# Point mutants of a minibinder against a DUF1851 domain-containing protein

The binder covers a helical face and its neighboring loops on a DUF1851 domain-containing protein from Pseudomonadota. The helical face mixes phenylalanines with charged and amide side chains, while the loops offer mostly nonpolar residues and exposed backbone. The binder has 68 residues and meets this surface with two helices.

Target sequence: MSTVDEINQSWGWVGLTAVEVLGENDFGNLIIRDEDGRYWRLCPQELRCEPVAGDQDEFDKLSYNQQFLHGWYMTELVTLAREKLGPLASGRKYCMTVPGVLGGEYGEDNLATAPLLDLIRFSGEGAQQFLGLD

Starting binder sequence: MKTSLEKGLEYYREVLDDFNKGYRENLEKVKKEFGEDNEEVIKEFKKESRKEKVELQRKLYKEILSKQ

In silico complex, binder last:
């Protein structure tokens, strides 16, 4: 199953129809372009997938924004994860064992690795459950 | 036979489906007992149920991802 296919199966309920993944960070965050030309960020550790730009011009501006880039690279947490867990094996990403919206802390005692496709799936199911109590 | 992670994700879904079904049934009981327009009682029931669901999700995430 492709990354795009997994995104659509696991996160399509937010209104996303993904056509392309433009970037991945070491925590499995994804920049995704949808069929309507909108740009999304999938954020597994916060159980969130939200639009970040409505078209390419907006995304180009966002891609030069230093606050966005700092939040995207997650250098401090990646450094901590690499020290505790070692470098990533092929197809795997770092993750938080308990996502932040469920009370998980950003720190060394809440880190693991998992296959990217499983992270996409589990975060989508988790996000749907987190939001769906009403 | 499915992998450990695949079994974990199926278990997650089953547990949460059971929780959600119980929530819907109990919400209907609360509405019948106290009235559908009793906003304070319904709000408090939903608040407690959300707290329980979040704690359940926390436990499941720990159980499933700590094995990876």

All structures are predicted, and all changes in binding are calculated from them rather than measured.

## 1. L60I

L60I scores below the starting design, which remains the running best. Neither leucine nor isoleucine keeps steady contact with the target from this position in helix 2. Binder R50 stops resting against target F130, but the contacts offer no clear explanation for the result.

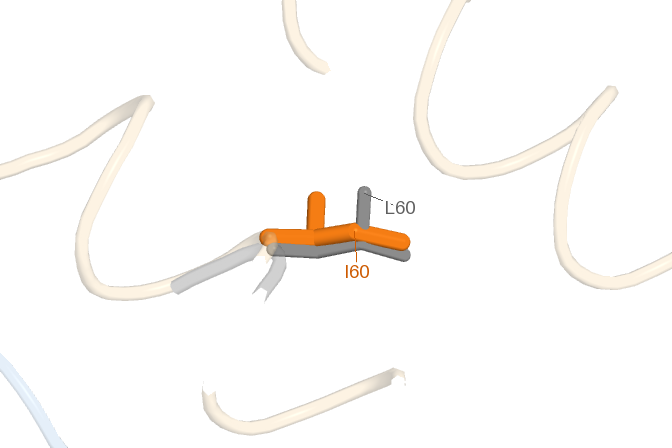
L60I, with the old side chain in gray and the new one in orange; target residues, blue in close-ups, are too distant to appear. Each close-up shows one of several predicted models, with close polar atoms joined by dashes; only those that persist from model to model count as bonds in the text.

## 2. L65I

L65I scores about level with the starting design and is not kept. Near the end of helix 2, either isomer lies against target T97 and F122, so moving the branch point appears to matter little.

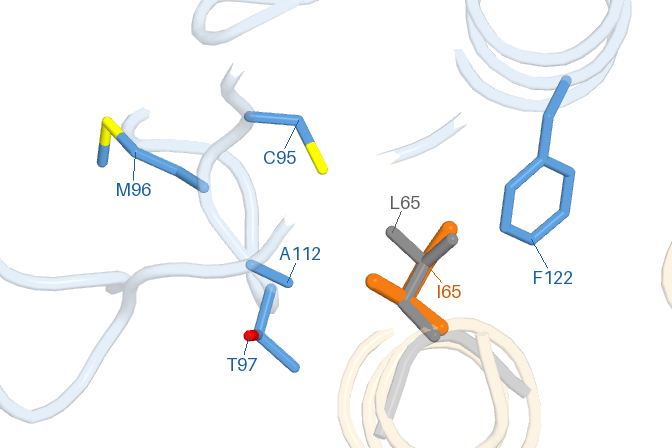
L65I with target C95, T97 and F122.

## 3. L5W

The calculation favors L5W, which becomes the running best. Leucine, early in helix 1, touches only target D118, whereas tryptophan also reaches A114, P115 and F122. The broad indole probably covers nonpolar surface beyond the reach of leucine, outweighing the packing that binder R50 and R58 lose.

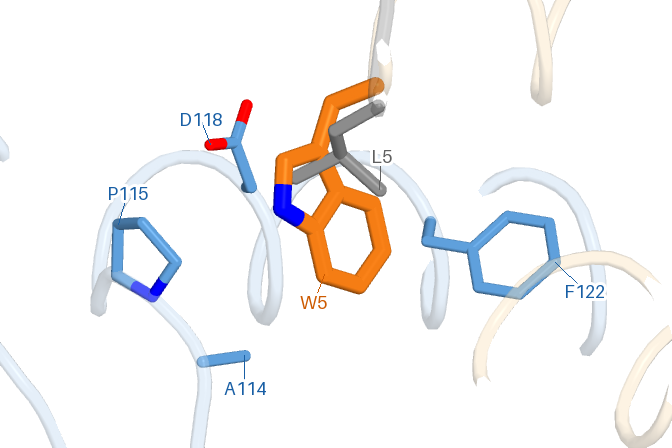
L5W with target A114, P115, D118 and F122.

## 4. Y61F

Y61F comes out ahead in the prediction, making L5W+Y61F the running best. In helix 2, tyrosine contacts target V98, P99, L102 and F122 and hydrogen bonds to the F122 backbone. Phenylalanine gives up that bond and target V98 but adds L47 and G126. In this largely nonpolar patch, burying a hydroxyl may cost more than its hydrogen bond returns.

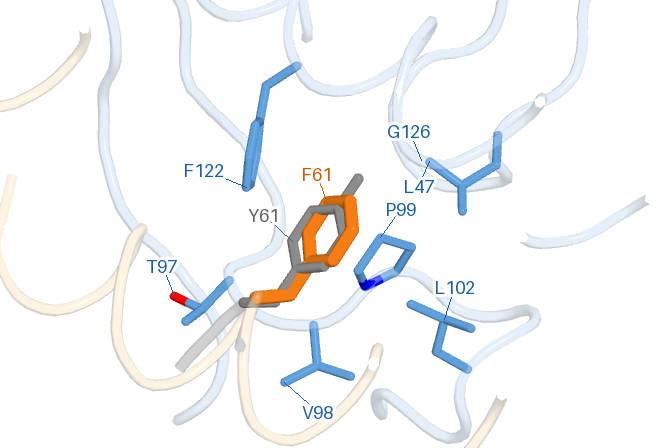
Y61F among target L47, P99, L102, F122 and G126.

## 5. Q57L

Q57L scores far below the running best and is dropped. The helix 2 glutamine lies against target L102, Q129 and F130 and hydrogen bonds to the backbone of G126 and F130. Leucine retains only the packing with Q129 and F130, and binder L9 and Y12 also lose contacts. Leaving the target backbone without its polar partner is a likely cause.

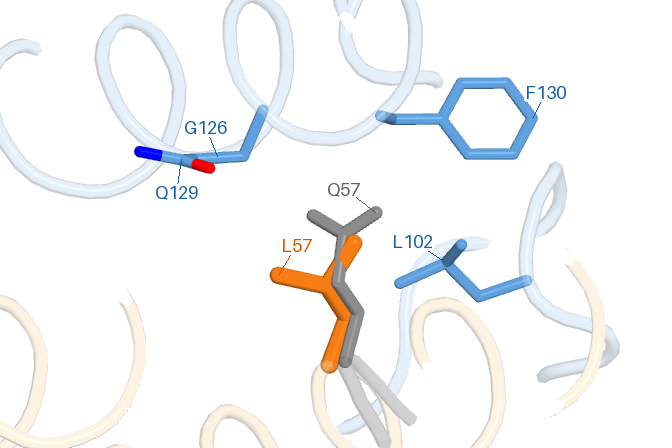
Q57L with target L102, G126, Q129 and F130.

## 6. Q57M

Q57M is disfavored by the calculation and is not kept. The flexible methionine touches target L102, G126, Q129 and F130 but forms none of the glutamine's hydrogen bonds. Its fuller packing may explain why it loses less than leucine, while both results point to a need for the amide.

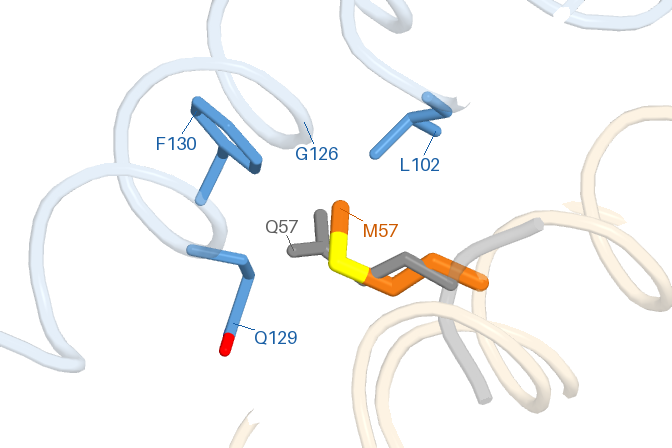
Q57M with target L102, G126, Q129 and F130.

## 7. R58W

R58W comes out far behind in the prediction and is discarded. In the running best, this helix 2 arginine rests against target V98 and L102. The mutant cannot be placed reliably on the target, so its contacts are unknown, and a poor fit of the rigid indole against the loop is only a conjecture.

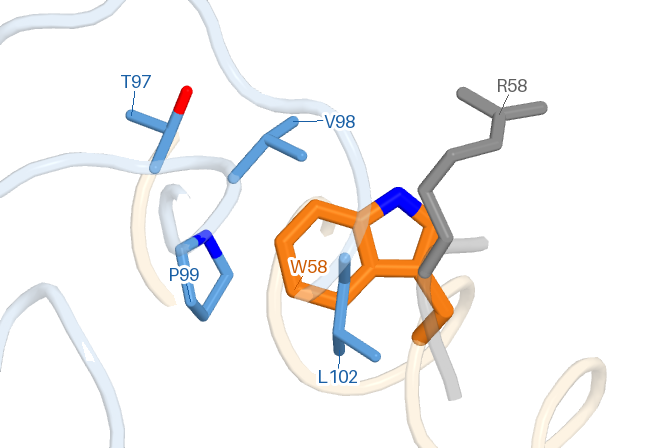
R58W with target T97, V98, P99 and L102.

## 8. K53Q

The calculation strongly disfavors K53Q, and lysine stays. From helix 2, lysine hydrogen bonds to the side chain of target Q129 and the backbone of Q129 and G132. Glutamine keeps only the Q129 backbone bond and touches target L133, while binder Q57 loses its bond to target G126. A shorter, neutral side chain seems unable to replace an ammonium group serving several acceptors.

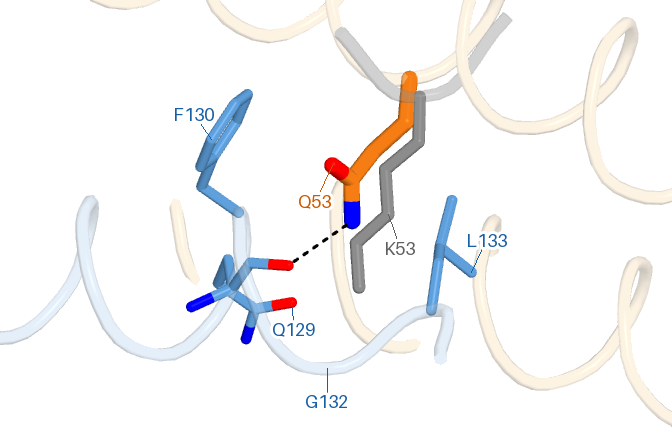
K53Q with target Q129, F130, G132 and L133.

## 9. V54I

V54I leaves the prediction essentially unchanged and is not adopted. Both side chains meet target L102 and F130 from helix 2, and the extra carbon finds no new partner.

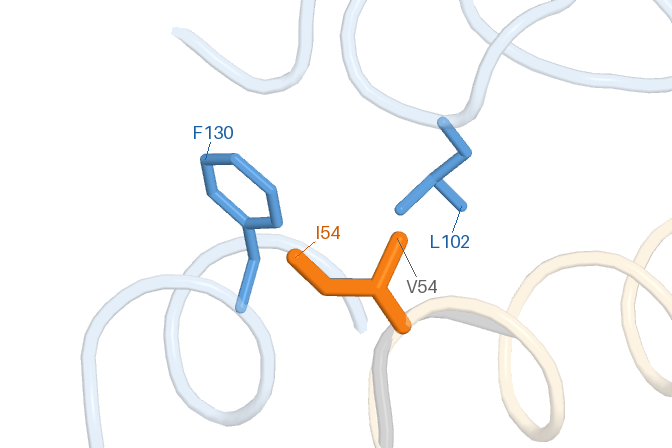
V54I beside target L102 and F130.

## 10. K62S

K62S scores on a par with the running best, which stands. The helix 2 lysine leans on target V98, whereas serine only grazes T97 and V98. Neither the length nor the charge of lysine appears to contribute much here.

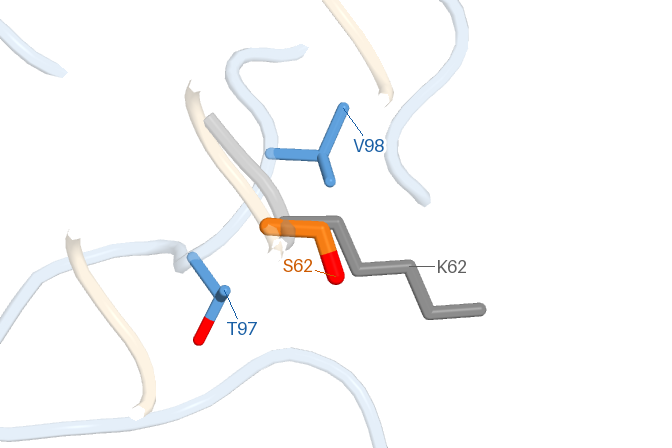
K62S beside target T97 and V98.

## 11. Y12N

With Y12N, the design scores below the running best, so tyrosine is retained. Its ring extends from helix 1 across target F122, E125, G126 and Q129, of which asparagine reaches only F122. Binder K53 and Q57 also lose some hydrogen bonding to the target backbone. The ring probably both covers the target helix and steadies neighboring contacts.

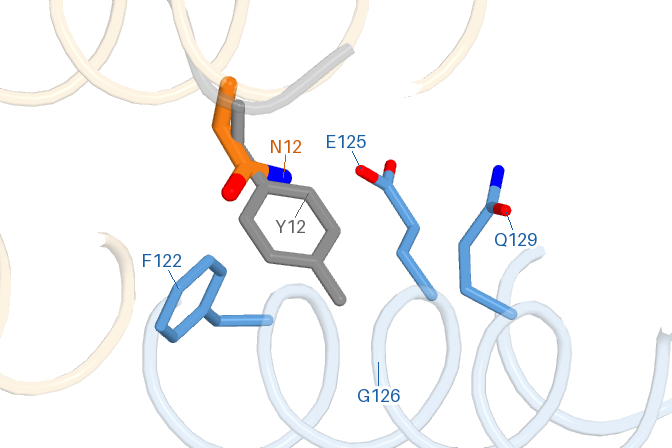
Y12N with target F122, E125, G126 and Q129.

## 12. L16M

L16M is neither favored nor disfavored and is not carried forward. Either residue contacts target Q129 from helix 1. Binder Q57 loses its bond to the backbone of target F130 without evident cost, suggesting that this particular bond is dispensable.

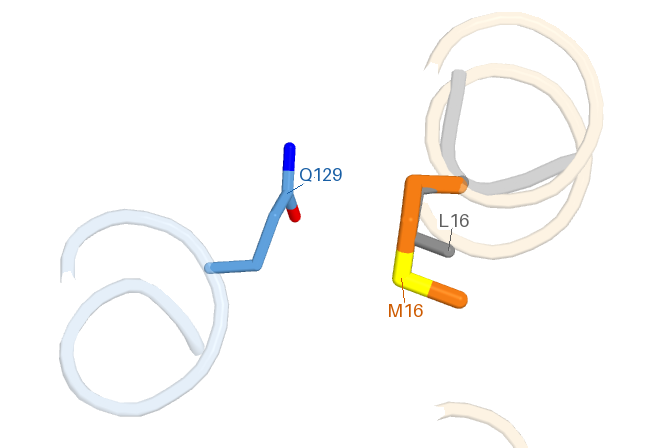
L16M beside target Q129.

## 13. N20Y

N20Y comes out behind in the prediction and is set aside. The helix 1 asparagine hydrogen bonds to the side chain of target Q129; tyrosine bonds to its backbone instead and touches target L133. Binder K53 also shifts from the Q129 side chain toward target F130. The bulky ring appears to disrupt the polar network around the target glutamine.

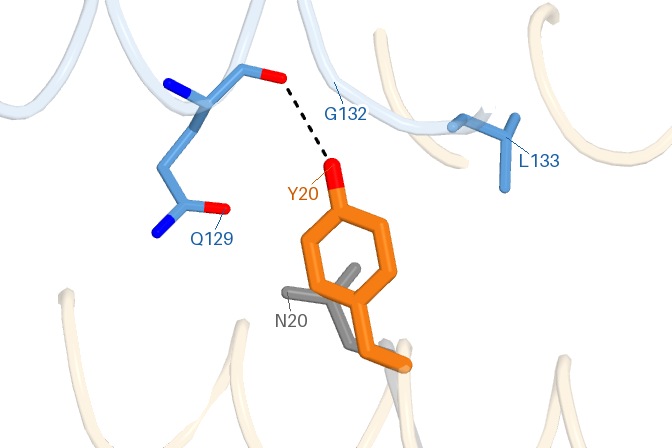
N20Y with target Q129, G132 and L133.

## 14. K53E

K53E scores far below the running best and is rejected. Glutamate loses all the lysine's hydrogen bonds and merely brushes target Q129, F130 and L133, while binder Q57 again loses its bond to target G126. A carboxylate cannot donate hydrogen bonds to carbonyl oxygens. Together with K53Q, this suggests that the site prefers a long, positively charged donor.

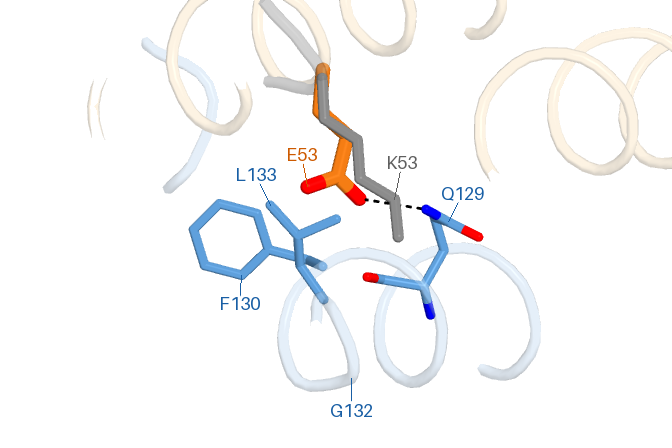
K53E with target Q129, F130, G132 and L133.

## 15. L65F

L65F scores above the running best, which becomes L5W+Y61F+L65F. Phenylalanine keeps the leucine's contacts with target T97 and F122 and adds C95, although binder L9, Y12 and F61 lose some packing. The ring's greater reach plausibly supplies a gain that isoleucine, no larger than leucine, cannot.

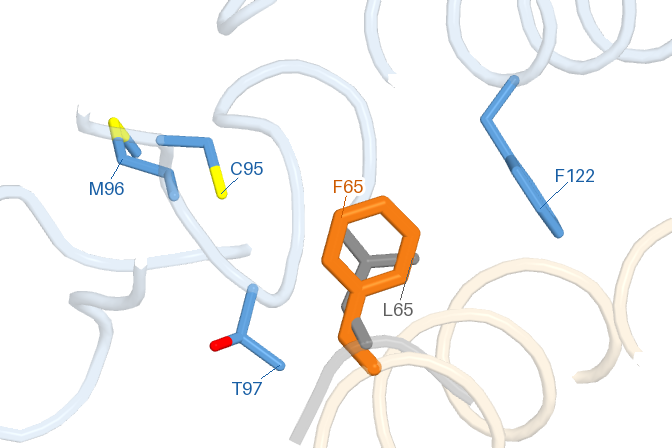
L65F with target C95, M96, T97 and F122.

## 16. F61V

F61V comes out about even with the running best, and phenylalanine stays. Valine touches only target V98, in place of P99, L102, F122 and G126. Elsewhere, binder L9 and F19 gain contacts while Q57 and F65 lose some. The contacts do not readily explain the tie, but it suggests that Y61F gains more from removing the hydroxyl than from ring packing.

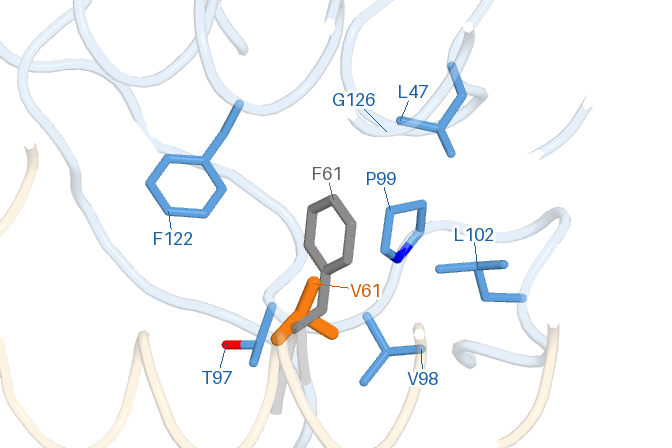
F61V among target V98, P99, L102, F122 and G126.

## The resulting design and the target's preferences

The best design overall is L5W+Y61F+L65F, which scores far above the starting design and has a confidently predicted interface.

Final binder sequence: MKTSWEKGLEYYREVLDDFNKGYRENLEKVKKEFGEDNEEVIKEFKKESRKEKVELQRKLFKEIFSKQ

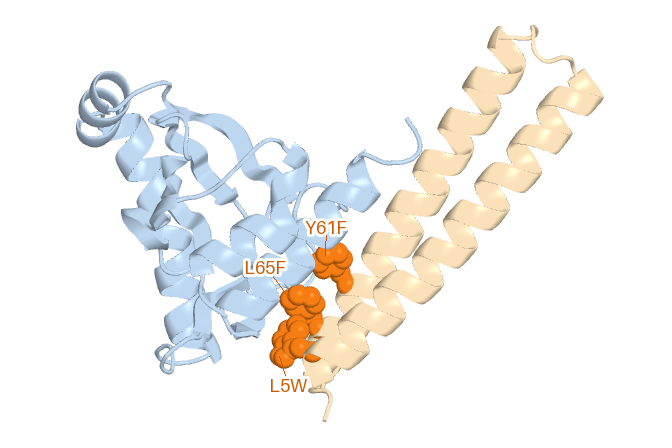
The final complex, with the target in pale blue, the binder in pale orange and the side chains of L5W+Y61F+L65F as orange spheres.

The predictions favor a binder that surrounds target F122 with large, mostly nonpolar side chains: tryptophan at binder position 5 reaching target A114 and P115, tyrosine at 12 lying along the target helix, and phenylalanine at 65 reaching target C95. At binder position 61, phenylalanine is preferred to tyrosine, although valine does about as well once F65 is present.

Around target G126, Q129 and G132, the predictions favor hydrogen bond donors: binder K53 and Q57 above all, supported by the compact amide of N20. Binder positions 16, 54 and 62 tolerate the mutations tried, without gain. For predicted binding, the changes to avoid are a nonpolar residue at 57, loss of the lysine at 53, tryptophan at 58, a small polar residue at 12, a bulky ring at 20 and, for unclear reasons, isoleucine at 60.